The starting design is a nanobody set against two helical turns and the neighbouring loops of 7,8-dihydroneopterin aldolase, a folate-pathway enzyme, here from Actinomycetota. All structures and binding changes described are computed predictions, not measurements. Residues are numbered sequentially along each chain, without an antibody numbering scheme.

Target: MADLIEIKGIKSFGFHGVFESENIKGQDFFVDVLLELDLTRASVTDDVTDTVNYAEITDLVVEEITGERVALIEKLAGRIATRIKVVFPQVATVSVTVHKPQAPVSAQVKDISVTITR

Starting design: QVQLVESGGGLVQAGGSLRLSCAASRSLRTIIEIGWYRQAPGKQRELVADIYYDGRIDYADSVKGRFTIARDNAKNTAYLQMNSLKPEDTAVYYCNAGLQTPYGEELWGQGTQVTVSS

Predicted complex (target, then binder):
Amino acid sequence: MADLIEIKGIKSFGFHGVFESENIKGQDFFVDVLLELDLTRASVTDDVTDTVNYAEITDLVVEEITGERVALIEKLAGRIATRIKVVFPQVATVSVTVHKPQAPVSAQVKDISVTITR
Amino acid sequence: QVQLVESGGGLVQAGGSLRLSCAASRSLRTIIEIGWYRQAPGKQRELVADIYYDGRIDYADSVKGRFTIARDNAKNTAYLQMNSLKPEDTAVYYCNAGLQTPYGEELWGQGTQVTVSS
Repeated sequence: MADLIEIKGIKSFGFHGVFESENIKGQDFFVDVLLELDLTRASVTDDVTDTVNYAEITDLVVEEITGERVALIEKLAGRIATRIKVVFPQVATVSVTVHKPQAPVSAQVKDISVTITR
Repeated sequence: QVQLVESGGGLVQAGGSLRLSCAASRSLRTIIEIGWYRQAPGKQRELVADIYYDGRIDYADSVKGRFTIARDNAKNTAYLQMNSLKPEDTAVYYCNAGLQTPYGEELWGQGTQVTVSS
């Protein structure tokens, strides 16, 4: 049974989207990250070097939201998930959910999101 | 094919008013949003005003209280009433419409010049 680190609701402003108008005006994105890893050692040693620093995860995510624009939130989520696995090889599984609540659709929705697991 | 036709630009003295029109070539229930963007010489294109299918309106801070956007669904037309014009409002104004089609289509008008003399 894997231990979990969960970071929910990382908010930043970005310009991702299919429409050129989205690339001009931007919108808020929210990202959730769920990491599966072994936290047995950190839970005993109380040593930050025995775990994954969630501050570094949040910085990485904000960098991706504010960074190079993509058309699809699937691509943004995939890019974040892949980068986390590369930077933190102790992570067994990462799930990244990108929320785009202001996505341009012709229906009232509370949220639109995509989850990519790597 | 849907086309956007803009009209109403011109030269006006500071403090004056202009009304821009943007007509869509056919009636579509698939229009998600329609709005106005502007681009001044040497600057990036920016949002001016946007109106969504449900009546929600966004204005750029620089135009709030002076500009009013409205849509006439019977005529498939959006209007931008520009009052209290300032020299810094000088720009090419572009109409934009986002369509909810299987391909996520977006349309831009050709642009209409607005020049505000001091």

The binder's Glu33 and Asp50 form salt bridges with target Lys25, to which Tyr52 hydrogen-bonds. Framework residues Tyr37, Arg45, Leu47 and Trp108 cover the target's helical Glu20, Ser21, Ile24 and Lys25, while CDR3's Glu106 meets target Phe19 to Ser21. Binder Ile32, Tyr53 and Gln100 line the target loop from Pro104 to Gln108. This design is the first baseline, and each candidate is made from the current baseline and compared with it.

What does E33I do in CDR1? It gives a poorer predicted binder. Glutamate pairs with target Lys25, which isoleucine cannot do, and the candidate has no reliable pose. In this background, the salt bridge may help position the nanobody.

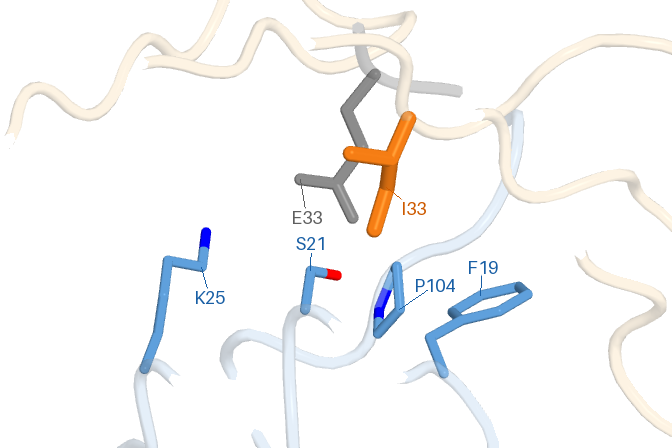
E33I near target Phe19, Ser21, Lys25 and Pro104, with the old side chain gray, the new one orange and target residues blue. Each close-up shows one of several predicted models, with close polar atoms joined by dashes; the description keeps to bonds found in a majority of the models.

How does D50S+Y53Q+E106P fare? It is expected to reduce affinity. The original residues supply a salt bridge to target Lys25, an aromatic contact with target Ser106 and Ala107, and hydrogen bonds to target Glu20 and Ser21. With three parts of the interface changed and the pose uncertain, no single mutation can be blamed.

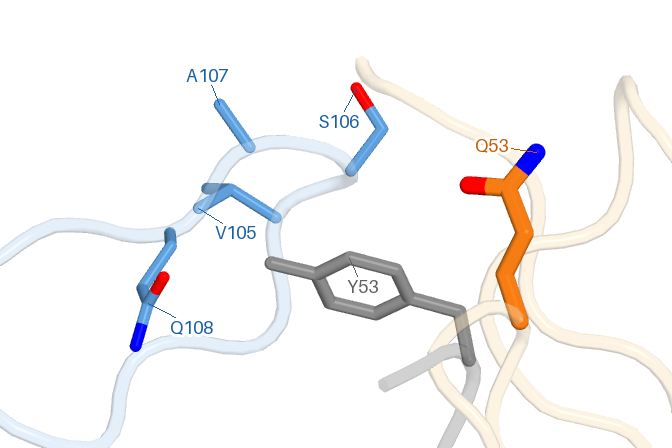
Y53Q beside target Val105, Ser106, Ala107 and Gln108.

What follows from Y53Q+E105W+E106L? Predicted affinity falls. Binder Gln53 only grazes target Ser106, losing tyrosine's backbone hydrogen bonds, and Trp105 skims target Phe19 just as glutamate does. Binder Leu106 rests against target Val18 and Phe19 but cannot hydrogen-bond to Glu20 or Ser21. The salt bridge from binder Glu33 also goes, so the new hydrophobic contact seems too little compensation.

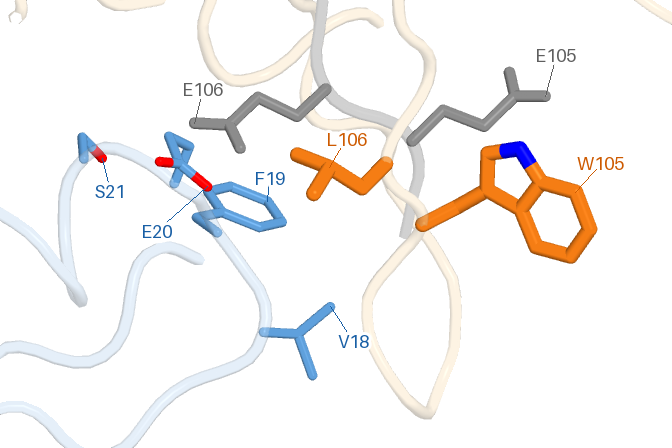
E106L and E105W with target Val18, Phe19, Glu20 and Ser21.

What about Q100L alone, in CDR3? The candidate is a much poorer predicted binder, with no dependable pose. Glutamine hydrogen-bonds to both the side chain and the backbone of target Ser106. Leucine is similar in size but has no polar group, which probably makes it a poor neighbour for the serine.

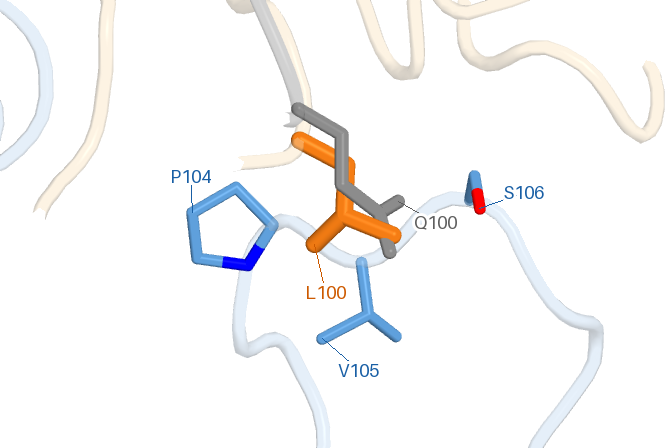
Q100L next to target Pro104, Val105 and Ser106.

How does N96D+G98E+Y103R, all in CDR3, compare? It is expected to enhance affinity and becomes the baseline. Binder Gly98 hardly reaches target Phe19, whereas Glu98 lies against the ring and hydrogen-bonds to target Ser21. Binder position 96 still only brushes Ser21, and 103 still has no lasting contact. Filling the space beside glycine is the likeliest explanation, though G98E is not tested alone.

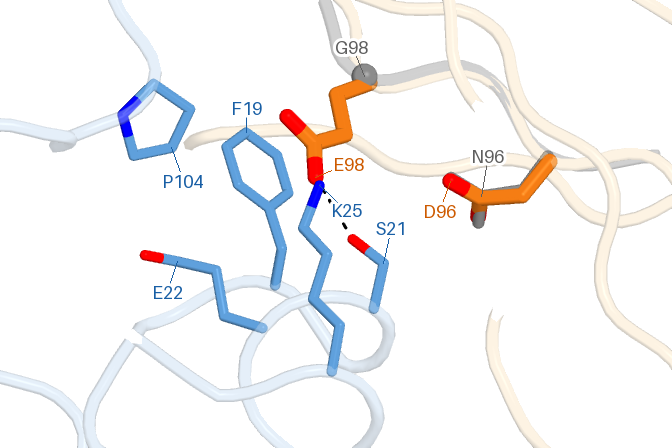
G98E and N96D among target Phe19, Ser21, Glu22, Lys25 and Pro104.

What comes of D58N+T101S+E106D? This is a better predicted binder, and all three mutations are kept. Binder positions 58 and 101 have no persistent contact before or after, and the shorter Asp106 retains glutamate's hydrogen bonds to target Glu20 and Ser21. Elsewhere, binder Arg56 engages target Gln102, while Tyr53 releases target Ala107 and Arg45 leaves target Ile24. The gain may reflect this resettling, since the mutated residues' own contacts do not explain it.

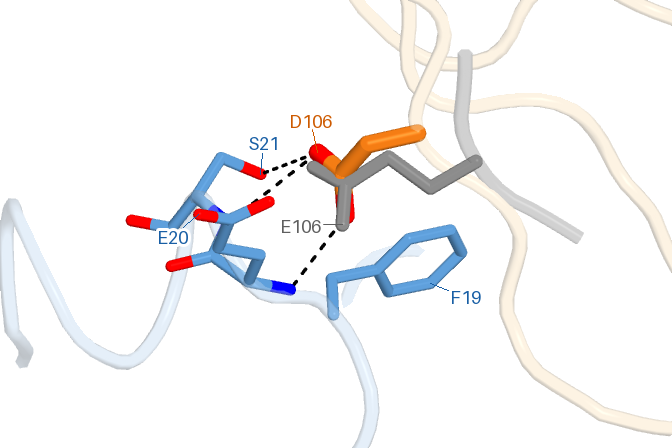
E106D with target Phe19, Glu20 and Ser21.

What is the effect of R56T in CDR2? It is expected to reduce affinity sharply, and the pose becomes uncertain. Arginine lies along target Gln102 and hydrogen-bonds to its side chain and backbone. Threonine is probably too short to reach this loop.

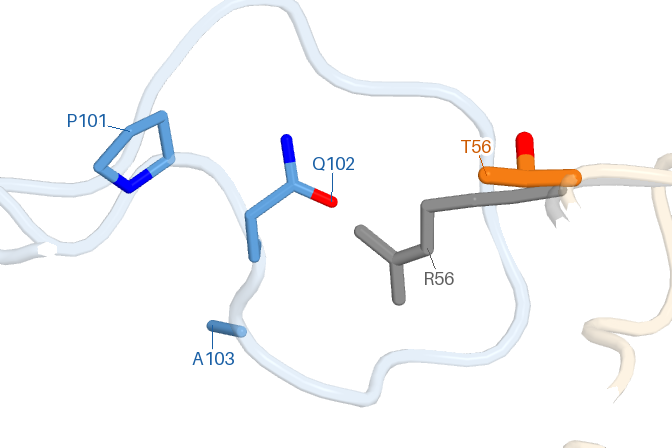
R56T, laid onto the baseline's pose, near target Pro101, Gln102 and Ala103.

How does I32Y+D54R+R103M turn out? Predicted binding is far weaker. Binder Tyr32 adds target Phe19 and Ser106 to isoleucine's contacts with Pro104 and Val105. Binder position 54 trades a faint touch on target Gln108 for contact with Ala107, and Met103 loses arginine's slight contact with target Val18. The larger side chains may crowd the loop, but the contacts do not clearly account for the drop.

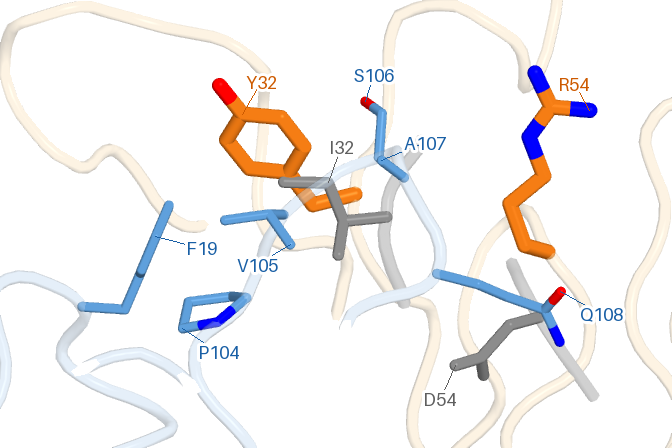
I32Y and D54R with target Phe19 and the loop from Pro104 to Gln108.

What happens with G104S+E105R+D106S in CDR3? The result is a far poorer predicted binder that cannot be placed reliably. Binder Gly104 and Glu105 sit at the edge of the interface, but Asp106 hydrogen-bonds to the backbone of target Glu20 and Ser21. Losing that carboxylate is a plausible cause, as is losing glycine's flexibility.

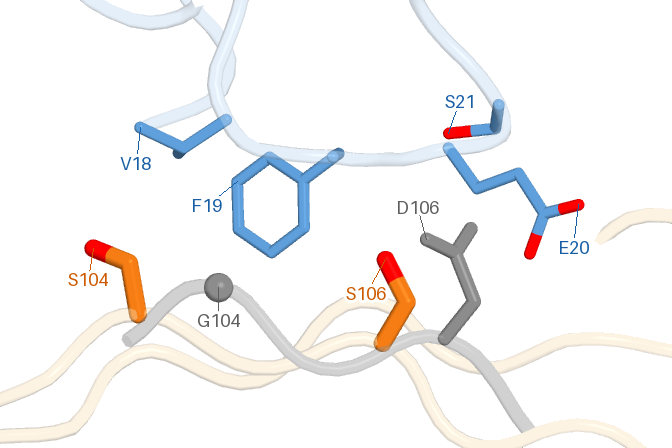
D106S and G104S beside target Val18, Phe19, Glu20 and Ser21.

And R103F+E105V+D106F? Expected affinity drops steeply, with no trustworthy pose. Binder Arg103 and Glu105 only skim target Val18 and Phe19, so suspicion falls mainly on binder position 106. Backbone amides at the start of a helix often welcome a carboxylate, and phenylalanine offers them no hydrogen-bond acceptor.

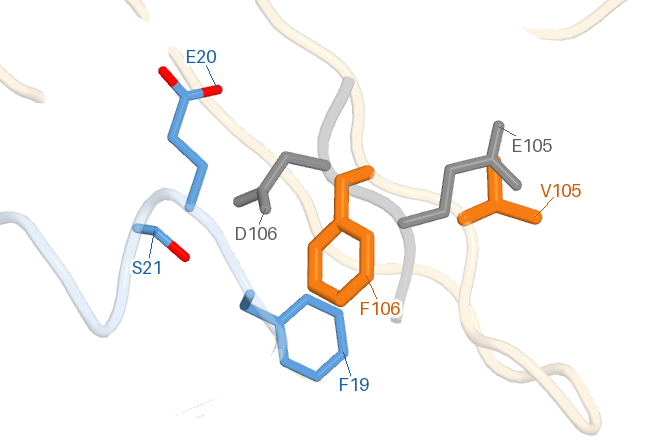
D106F and E105V, laid onto the baseline's pose, by target Phe19, Glu20 and Ser21.

Where does D50E+Y53Q+R56Y, all in CDR2, leave the design? It is expected to reduce affinity greatly, and its placement is unresolved. The mutations lengthen the acid paired with target Lys25, remove the ring against target Ser106 and replace the arginine bonded to target Gln102. The result for R56T makes the last a suspect, but the others may contribute.

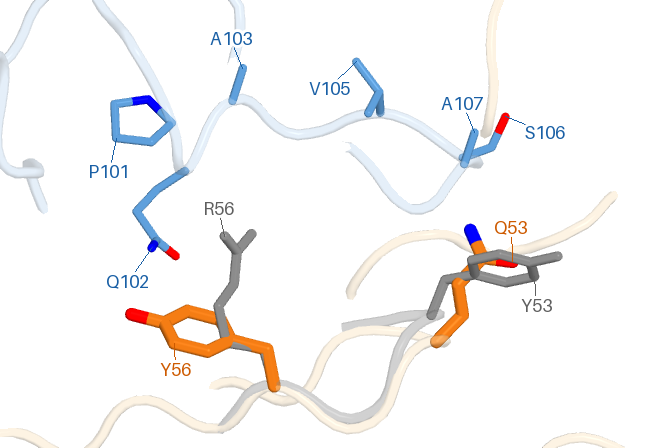
R56Y and Y53Q, laid onto the baseline's pose, with target Pro101 to Ala103 and Val105 to Ala107.

What does D54A do in CDR2? It yields a better predicted binder and is carried forward. Aspartate scarcely meets target Gln108, while alanine sits against it, perhaps because a small, neutral group approaches more easily than a hydrated charge. Binder Asp96 and Trp108 also gain contacts with target Ser21, although binder Gln100 loses a hydrogen bond to target Ser106.

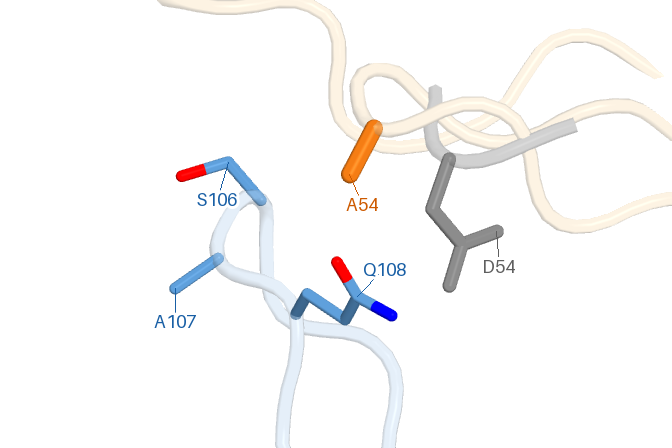
D54A next to target Ser106, Ala107 and Gln108.

How does E33I fare on the present baseline? Here it is expected to enhance affinity, and it is kept. Binder position 33 gives up its salt bridge with target Lys25 for a hydrophobic contact with target Pro104. Binder Tyr52 shifts from Lys25 and Pro104 to target Gln102, and Arg56 moves its backbone hydrogen bond to target Pro101.

The same mutation lowers predicted affinity in the starting design, so context matters. Binder Glu98, absent then, pairs with target Lys25 in this candidate and may make Glu33 dispensable.

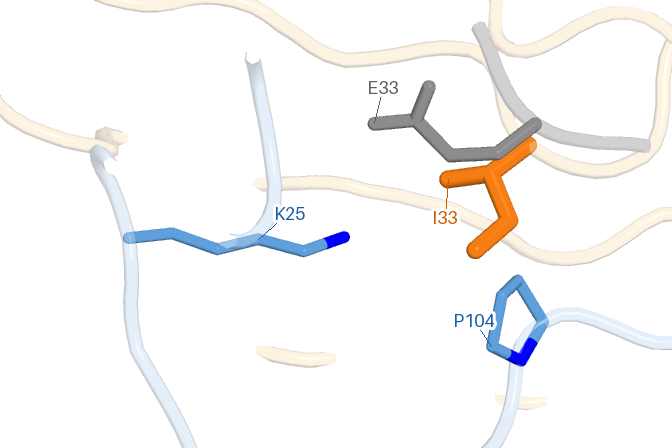
E33I with target Lys25 and Pro104.

What results from I33E+A54Q+R56Y? This candidate is a much poorer predicted binder. Binder Glu33 regains the salt bridge to target Lys25 but leaves Pro104, and Gln54 keeps alanine's contact with target Gln108. Binder Tyr56 bonds to the backbone of target Val109 instead of Pro101, and both it and Tyr52 let go of target Gln102. Releasing that loop probably contributes, alongside the reversal of two favorable mutations.

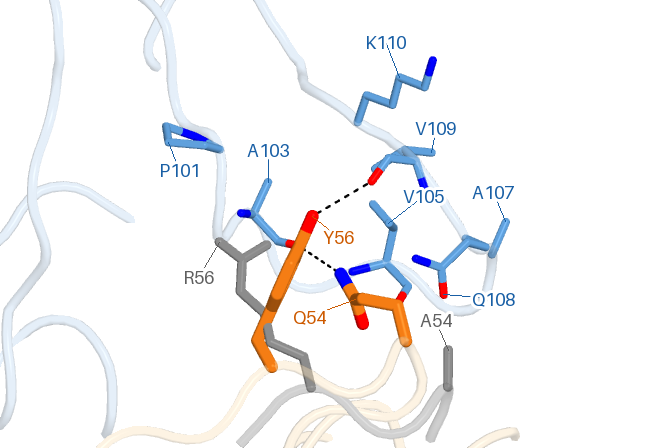
A54Q and R56Y near target Pro101, Ala103, Ala107, Gln108 and Val109.

What does E105T change in CDR3? Predicted affinity is about the same, and the baseline stays. Both side chains only brush target Phe19, so the position seems to matter little. Binder Arg103 gains a backbone hydrogen bond with target Pro104, while Tyr37 loses contact with target Lys25.

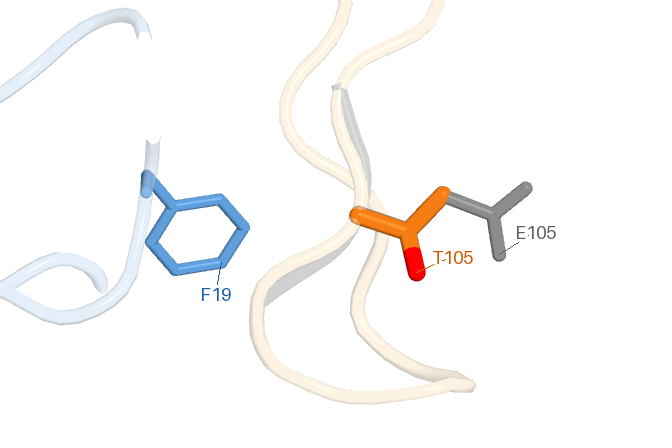
E105T beside target Phe19.

How does R29S in CDR1 compare? It is neither a better nor a poorer predicted binder, and it is not adopted. Neither side chain keeps contact with the target. Binder Glu98 comes close to the like-charged target Glu22, at no evident cost.

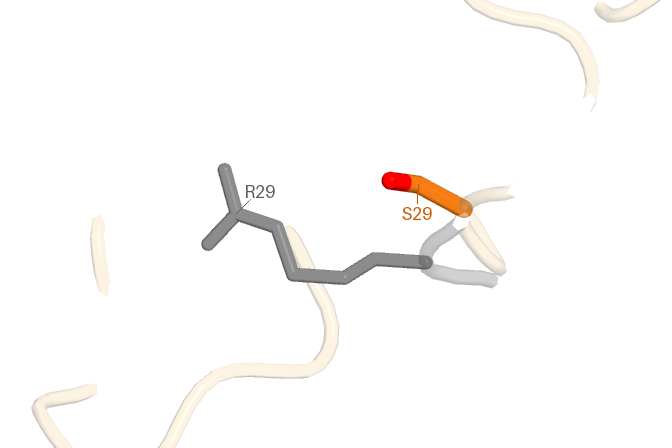
R29S, with no target residue close enough to be drawn.

The best design overall carries E33I+D54A+D58N+N96D+G98E+T101S+Y103R+E106D. It is a far better predicted binder than the start, with a confidently modelled interface.

Final design: QVQLVESGGGLVQAGGSLRLSCAASRSLRTIIIIGWYRQAPGKQRELVADIYYAGRINYADSVKGRFTIARDNAKNTAYLQMNSLKPEDTAVYYCDAELQSPRGEDLWGQGTQVTVSS

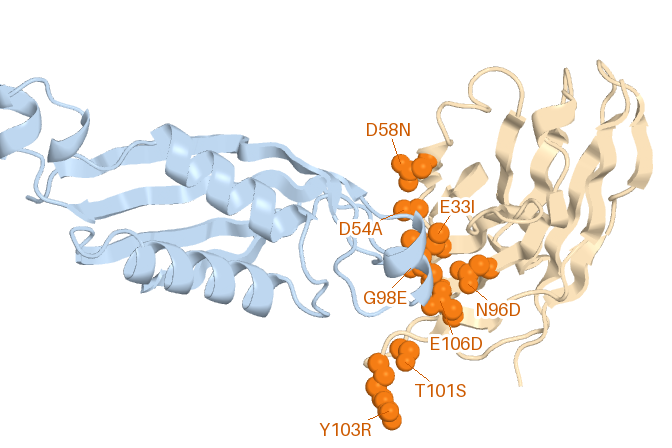
The whole final complex, with the target pale blue, the binder pale orange and side chains that differ from the start as orange spheres.

At the target's helical patch, the predictions favor acidic partners. Binder Asp106 bonds to the backbone of target Glu20 and Ser21 despite the nearby like charge, Glu98 spans target Phe19, Ser21 and Lys25, and Asp50 also pairs with Lys25. Framework residues Tyr37, Leu47 and Trp108 provide bulky cover for target Ile24 and Lys25.

Along the target loop, they favor hydrogen bonds at Pro101 and Gln102, supplied by binder Arg56, Tyr52 and Asn58. Target Pro104 and Val105 suit aliphatic side chains at binder positions 32 and 33, though Ile33 succeeds only in the later background, where Glu98 also serves Lys25. Binder Tyr53 covers target Ser106, and a small, neutral Ala54 suits target Gln108.

The predictions argue against replacing binder Arg56 or putting leucine at 100. Every candidate lacking an acid at binder position 106, or Tyr53, also does worse, though always alongside other mutations. Binder positions 29 and 105 tolerate the small polar residues tried, with no predicted gain.